# Mutating a nanobody against a Virgibacillus glutaredoxin family protein

The target is a glutaredoxin family protein from Virgibacillus, possibly a single domain of it.

Target sequence: MNERNVIVYVSDDCSQCDKLLAHLNTLNVNFQTKNVSENHEYMEQLQEKGVFGTPVTFVDDQMVLGLQKNKINRILSAGNQGSTFFSSEYGSY

Starting nanobody, numbered sequentially along the chain: QVQLAETGGGLVQPGGARTLSCAASESVSKLYSVGWYRQAPGKPRELVAEINRKGRITYGDSLKGRFTISRDNAANTVNLQMNNLAPEDTALYYCNARRLRNEIMNGYWGQGTQVTVSS

Backbone model:
Amino acid sequence: MNERNVIVYVSDDCSQCDKLLAHLNTLNVNFQTKNVSENHEYMEQLQEKGVFGTPVTFVDDQMVLGLQKNKINRILSAGNQGSTFFSSEYGSY
Amino acid sequence: QVQLAETGGGLVQPGGARTLSCAASESVSKLYSVGWYRQAPGKPRELVAEINRKGRITYGDSLKGRFTISRDNAANTVNLQMNNLAPEDTALYYCNARRLRNEIMNGYWGQGTQVTVSS
């Protein structure tokens, strides 16, 4: 069913990260975590993309900054419905 | 594979209190987090409270300070103290554990224990 690749960058002592992870639990999605507090290369990866904070969620190639529960839900739902690929679109419909 | 067992559910009168207990098959102090979620009929499952291995506690938004989570390492349980219960707290309460291994986060659920608040 869910062949989406979900990666979440998190840091220690991050309440928004904790809330994001709890939200992902309610969606029953598989995901990989990358803790920038435990491996500085992960922070460098984010900085190369112009991102300087956590949490950051990648669903396949789509990036979601911060705790945006509705955007994550829409992206995951669109992937299940044969999503449209537009390079300039940041939300899913 | 993490197995979780909930106890402590049942019928309670409005204003009452109840403690739920979640026993785990792995160390609750070494799991990434252990916590409680709930699901009322026709509603999505929501976070109630969780505690991670570093001791950080996260509460759900709807609790109004009535619930307290604690971890008992000697008993290997995570407990939810619920006070001043109201009908809106009626739900199936689930224990959840997250385990992080090789950067992969896996979630595990118990079967749930029913809490029913009614006159």

All the structures and binding outcomes here are computed predictions, not measurements.

## 1. L100Y

As a variant of the starting nanobody, our first working design, L100Y is predicted to be a much weaker binder. L100 sits in CDR3 and only grazes the target's T33. With tyrosine there, the model cannot settle on a reliable complex, so there are no new contacts to interpret. The ring may simply be too bulky for the site.

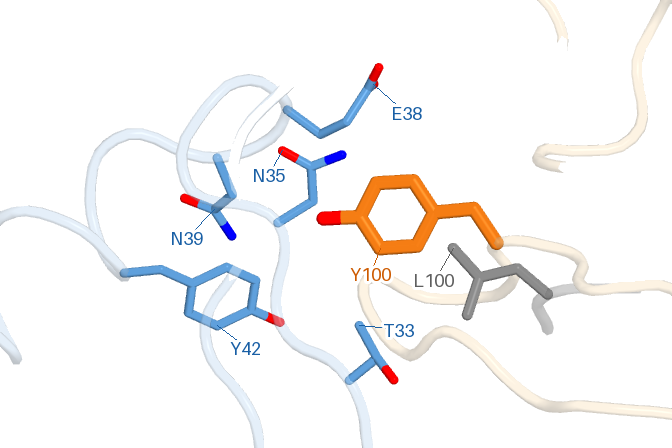
L100Y near target T33, N35, E38, N39 and Y42, with the old side chain in gray, the new one in orange and target residues in blue. Each close-up shows one of several predicted models, with close polar atoms joined by dashes; the text follows the consensus of the predictions, so the two can differ.

## 2. G107S

Predicted affinity after G107S stands about level with that of the working design. This CDR3 glycine has no consistent contact, while serine hydrogen bonds to target N25. Elsewhere, binder E103 and W109 lose their hydrogen bonds to target Q32 and N28, respectively. Gain and loss plausibly cancel, and the glycine stays.

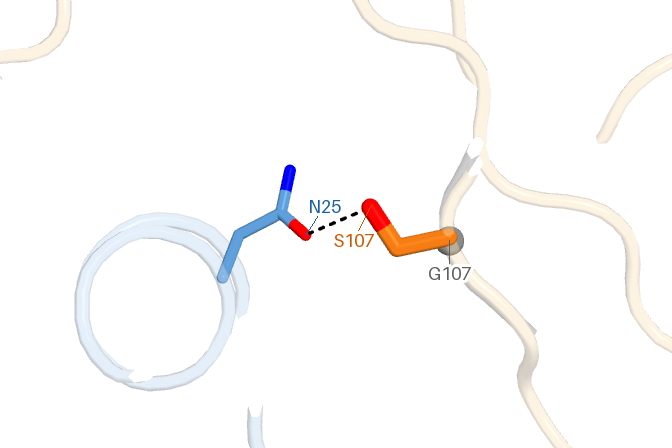
G107S beside target N25.

## 3. M105W

I'd call M105W a loser for predicted binding. M105, in CDR3, rests against the target's strand residues F31 and T33 and forms a backbone-to-backbone hydrogen bond with F31. Tryptophan keeps the packing but loses that bond, and the nanobody shifts. New polar contacts appear, but binder Y32 leaves target L21 and binder W109 lets go of target N28. I suspect the rigid indole keeps the backbones from pairing.

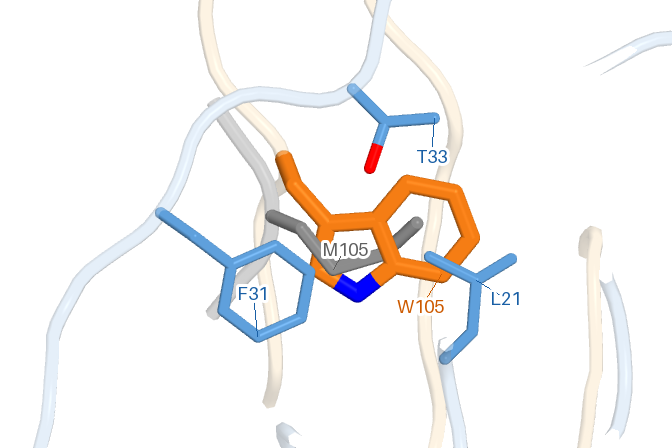
M105W with target L21, F31 and T33.

## 4. K54T+R56K

K54T+R56K is expected to bind more weakly than the working design. In CDR2, K54 forms a salt bridge with target D12, while R56 lies against target D13 and bridges to D18. Lysine at 56 keeps the D18 bridge, but the short, neutral threonine at 54 holds nothing consistently. Giving up a positive charge beside an acidic loop is a plausible cost, though the pair doesn't let us assign blame.

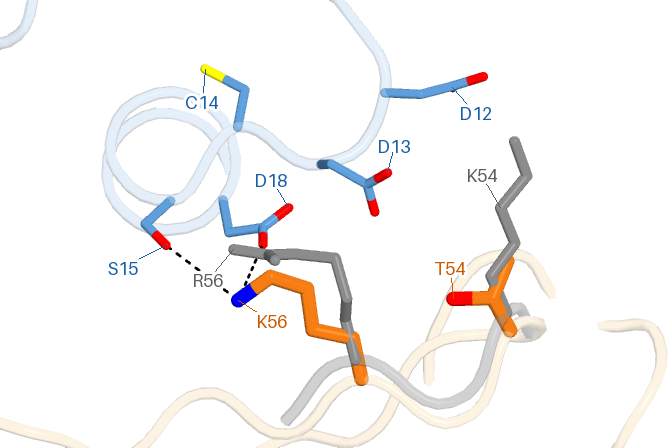
K54T+R56K near target D12, D13, S15 and D18.

## 5. R98F

R98F puts computed affinity far below that of the working design. R98, in CDR3, lies against target L21 and N25 and hydrogen bonds to the L21 backbone. Phenylalanine keeps the packing and adds target F31, but it cannot make that bond. The pose moves, and binder E103 loses its bonds to target Q32 and the T33 backbone. The extra hydrophobic contact seems to come at the expense of the loop's alignment.

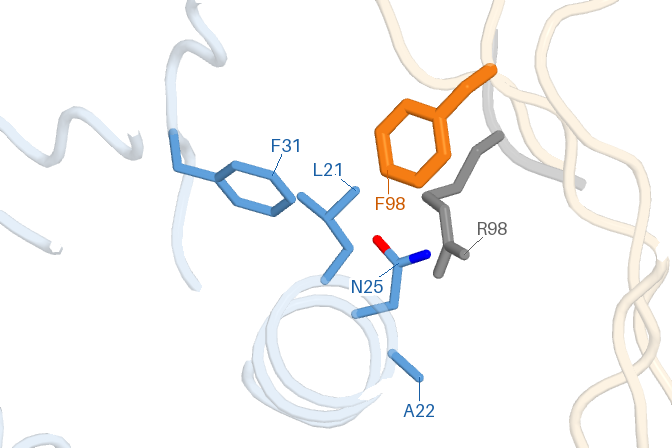
R98F among target L21, A22, N25 and F31.

## 6. R56S+T58I

Going by the prediction, R56S+T58I is a winner. Serine at 56 gives up the arginine's contacts with target D13 and D18. Also in CDR2, T58 touches only target D18, whereas isoleucine extends to K19. That makes chemical sense, since even charged residues offer carbon stems to pack against.

The nanobody repositions, with its Y32 leaving target L21 to engage D18 and the D13 backbone, and its K54 losing the bridge to target D12. Neither mutation can take the credit alone, and both enter the working design.

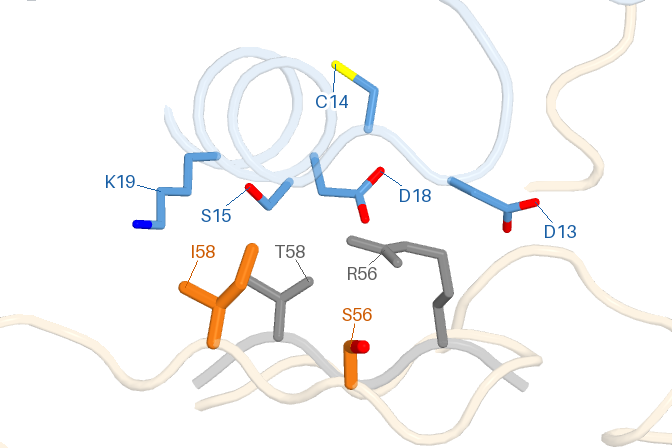
R56S+T58I near target D13, S15, D18 and K19.

## 7. Y32K

Y32K is modelled as a much weaker binder than the new working design. Here the CDR1 tyrosine leans on target D18 and hydrogen bonds to both D18 and the D13 backbone. Lysine only brushes target D12 and N35, and binder R53 loses its salt bridges to target D12 and D13. A positive charge looks sensible near these aspartates, but it apparently cannot replace a ring that both packs and hydrogen bonds.

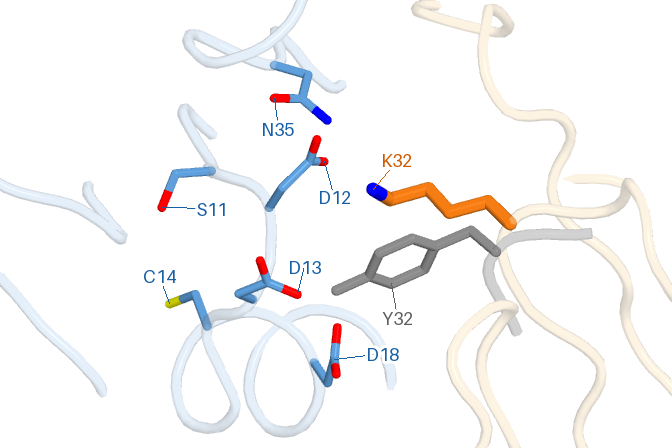
Y32K near target D12, D13, D18 and N35.

## 8. E103L

With E103L, expected affinity falls below that of the working design. In the current pose, this CDR3 glutamate pairs its backbone with that of target T33. Leucine settles against target Y42 instead, the pairing disappears, and binder Y32 loses its hold on target D13 and D18 as the pose changes. Leucine has the same backbone groups, so the side chain probably influences how the loop sits.

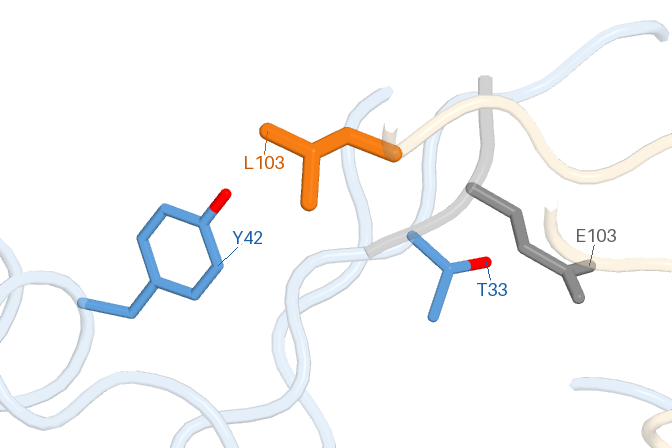
E103L with target T33 and Y42.

## 9. N106H

I'd put N106H down as a predicted loser. N106, in CDR3, hydrogen bonds to the backbone of target V29 and F31 and rests against F31. Histidine makes no lasting contact, and the shifted pose again takes binder Y32 away from target D13 and D18. A compact amide can both donate and accept hydrogen bonds along an exposed backbone, and the larger imidazole may not fit that geometry.

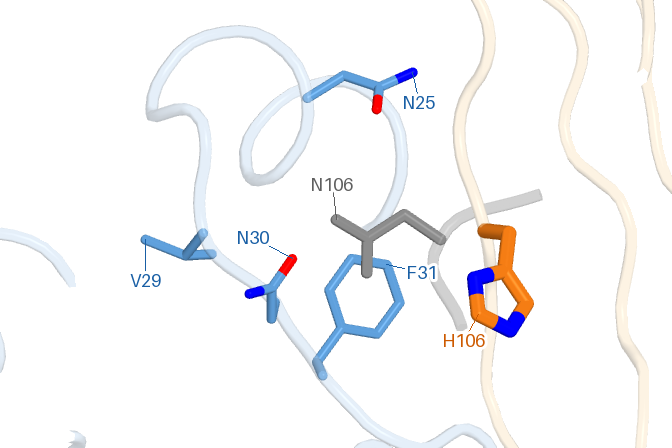
N106H near target N25, V29, N30 and F31.

## 10. R98Q

As a variant of the working design, R98Q is predicted to be a stronger binder. The arginine's packing and backbone hydrogen bond at target L21 give way to glutamine lying against target N25. The pose readjusts: binder Y32 returns from target D13 and D18 to L21, binder R53 bridges to target E38, and binder K54 contacts target D12.

So the arginine's hydrogen bond is dispensable. My reading is that a smaller, neutral, polar side chain lets the surrounding residues seat better. R98Q joins the working design.

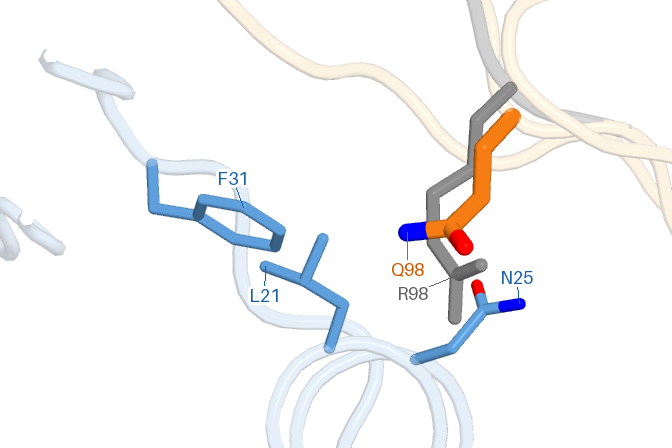
R98Q with target L21, N25 and F31, with the old binder superimposed on the new pose.

## 11. L100V

Computed affinity after L100V is about level with that of the working design. Binder L100 now rests on target T33, and the shorter valine only just reaches it. That contact seems to contribute little. Taken with the tyrosine result, this suggests a position that tolerates trimming better than added bulk. Leucine stays.

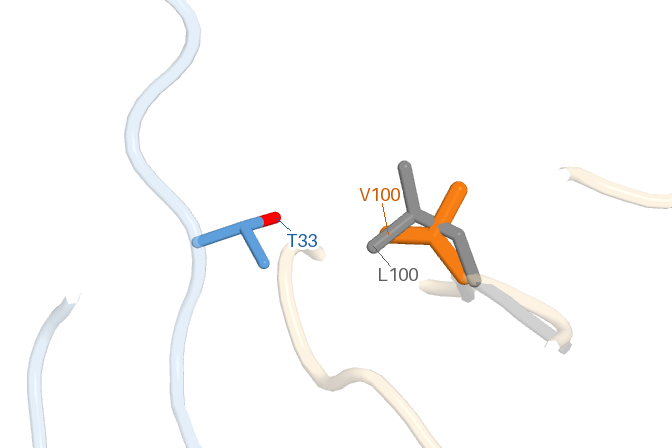
L100V beside target T33.

## 12. Y32N

I'd call Y32N a heavy loser for predicted binding. Binder Y32 now lies on target L21, a hydrophobic contact that a short, polar asparagine is poorly suited to make. The model finds no trustworthy placement for this candidate, so that explanation is tentative. Still, replacing the tyrosine fares badly whether it starts out against target D18 or L21.

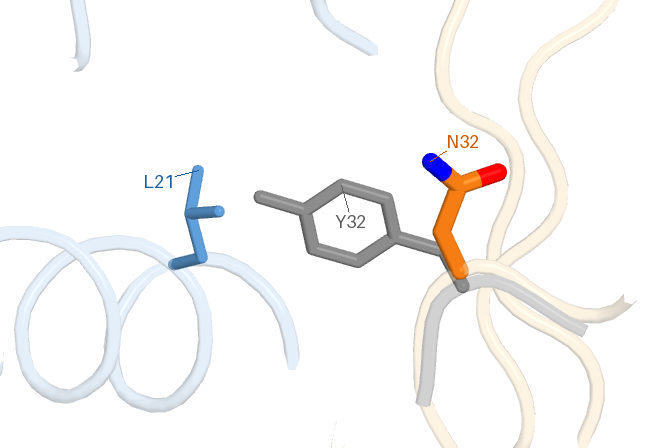
Y32N near target L21.

## 13. N96D

N96D is expected to be a weaker binder than the working design. At the base of CDR3, both asparagine and aspartate hydrogen bond to target N25. Nearby in the framework, though, Y37 trades its bond to N25 for one to the backbone of target A22, and L47 loses contact with A22. Aspartate adds a charge and removes a hydrogen bond donor, which may unsettle the network around N25.

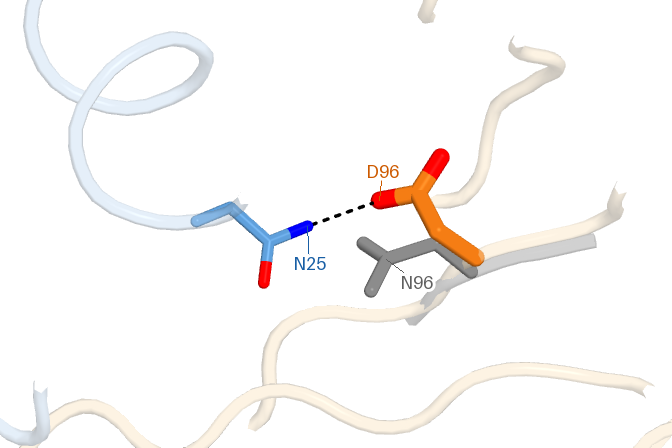
N96D beside target N25.

## 14. K54R

K54R lifts predicted affinity above that of the working design. The CDR2 lysine lies against target D12 and forms a salt bridge with it. Arginine keeps those interactions and also bridges to target D13, with no other contact changes apparent. Its broad guanidinium group is well suited to spanning neighboring carboxylates, which probably explains the gain. K54R is carried into the working design.

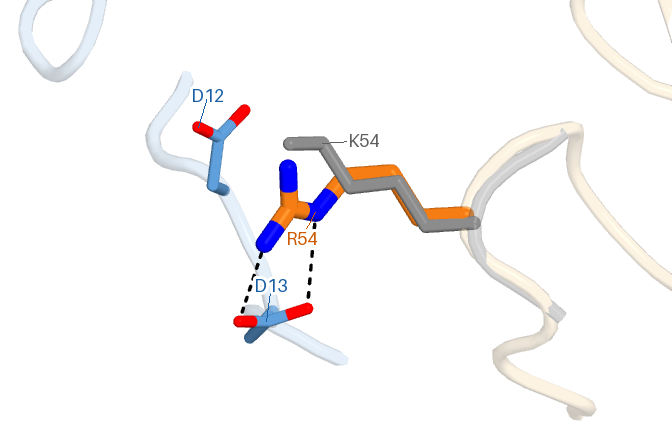
K54R with target D12 and D13.

## 15. E103K

In prediction terms, E103K is a big loser. Binder E103 now hydrogen bonds to target Q32 and Y42, lies against Y42 and pairs with the T33 backbone. Lysine gives up all of this and touches only target N39. Its amine cannot accept hydrogen bonds as a carboxylate does, and as with leucine, the backbone pairing goes when the glutamate goes.

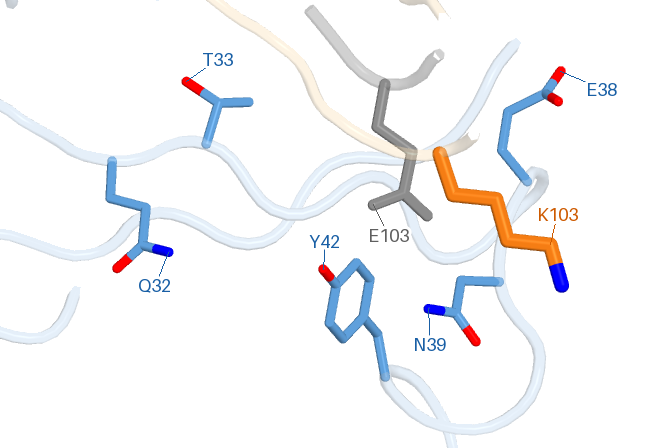
E103K near target Q32, T33, E38, N39 and Y42.

## 16. I104S

The I104S candidate is modelled as binding much more weakly than the working design. I104, in CDR3, sits against target Q32. Serine loses that packing and makes a backbone hydrogen bond with target T33 instead. The whole nanobody shifts, pulling its R54 off target D12 and its Q98 off target N25. Isoleucine's branched side chain favors an extended backbone, so it may help keep this stretch in register.

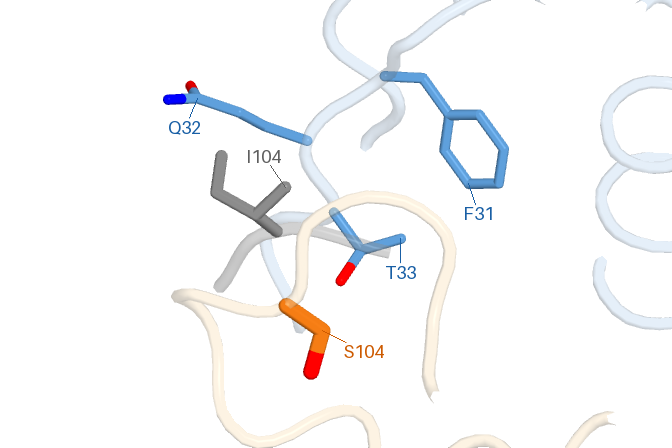
I104S along target F31, Q32 and T33.

## 17. Q98E

Expected affinity after Q98E stands far below that of the working design. Glutamate keeps the glutamine's packing on target N25 and even adds a hydrogen bond to it. However, binder E50 now sits close to the like-charged target D18. The local contacts don't explain so large a drop. That repulsion, along with the cost of partly burying a new charge, is my best guess.

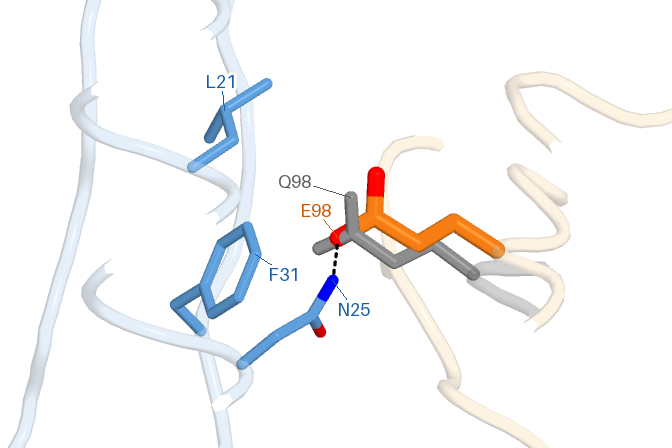
Q98E with target L21, N25 and F31.

## 18. R54H+G107S

I'd count R54H+G107S as a loser for computed binding. Histidine still touches target D12 and hydrogen bonds to it, but the arginine's salt bridges to D12 and D13 are gone. Serine at 107 again bonds to target N25, while binder N106 and W109 lose their bonds to target N30 and N28. G107S alone was neutral in an earlier background, so I suspect the shorter, mostly uncharged histidine, although this candidate doesn't isolate it.

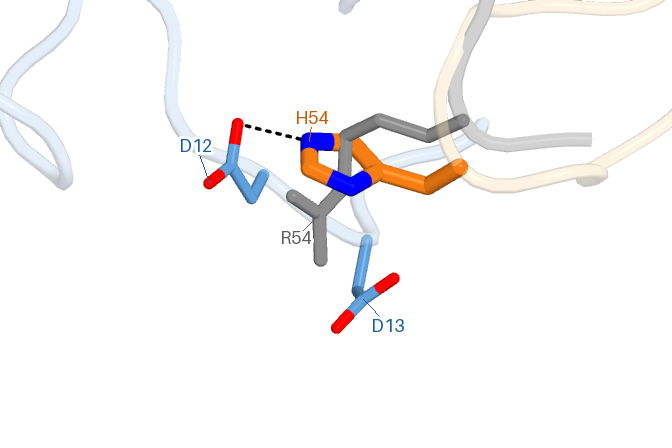
The R54H mutation beside target D12 and D13.

## 19. M105F

As a variant of the working design, M105F is predicted to be a far weaker binder. Phenylalanine keeps the methionine's packing on target F31 and T33 and also reaches L21. But the backbone hydrogen bond to F31 disappears, as does the bond from binder N106 to target N30. Tryptophan breaks the same backbone bond, which suggests that methionine's flexibility lets it pack without prying the chains apart.

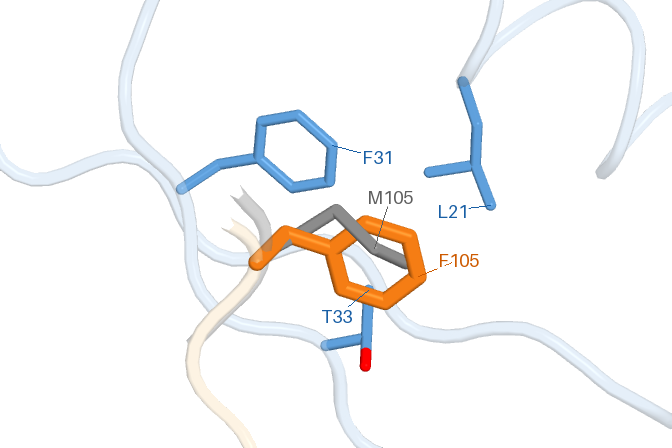
M105F with target L21, F31 and T33.

## What this target wants from a binder

The best design overall carries K54R+R56S+T58I+R98Q. It is predicted to bind far better than the starting nanobody, with a confidently modelled interface.

Final sequence: QVQLAETGGGLVQPGGARTLSCAASESVSKLYSVGWYRQAPGKPRELVAEINRRGSIIYGDSLKGRFTISRDNAANTVNLQMNNLAPEDTALYYCNAQRLRNEIMNGYWGQGTQVTVSS

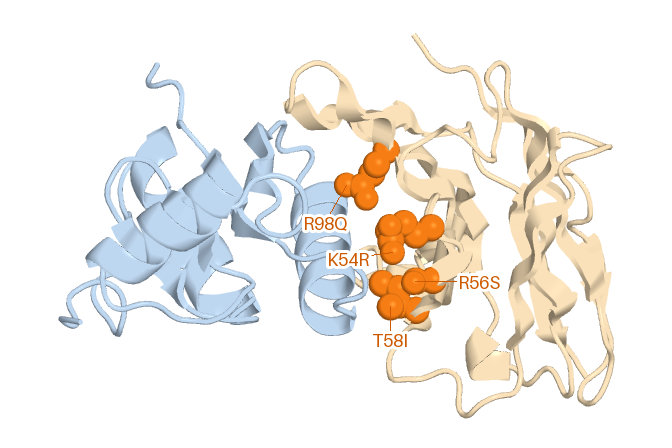
The final complex, with the target in pale blue, the nanobody in pale orange and the side chains that differ from the start as orange spheres.

Along the target's F31 to T33 strand, the predictions favor a CDR3 that preserves backbone pairing. That means binder E103 to hydrogen bond with target Q32 and Y42, a branched I104 against Q32, a flexible M105 over F31 and T33, and a compact amide at 106. Position 100 accepts leucine or valine.

On the target's helix, they favor the binder's aromatic Y32 over L21 and neutral amides at 96 and 98 beside N25. Binder I58 covers target S15, D18 and K19, though its benefit is seen only together with S56. The framework takes part too, with Y37, L47 and W109 contacting the target from A22 to N28 and D61 bridging to target K19. None of those framework residues is tested by mutation.

At the target's acidic D12 and D13 loop, the preferred partner is arginine at binder position 54, while the neighboring R53 pairs with target E38.

The predictions argue against aromatic rings at binder positions 98, 100 and 105, negative charge at 96 or 98, and giving up Y32, E103, I104 or N106. Several losing candidates gain a contact at the mutated site while losing others, so judge each mutation by what happens across the whole interface.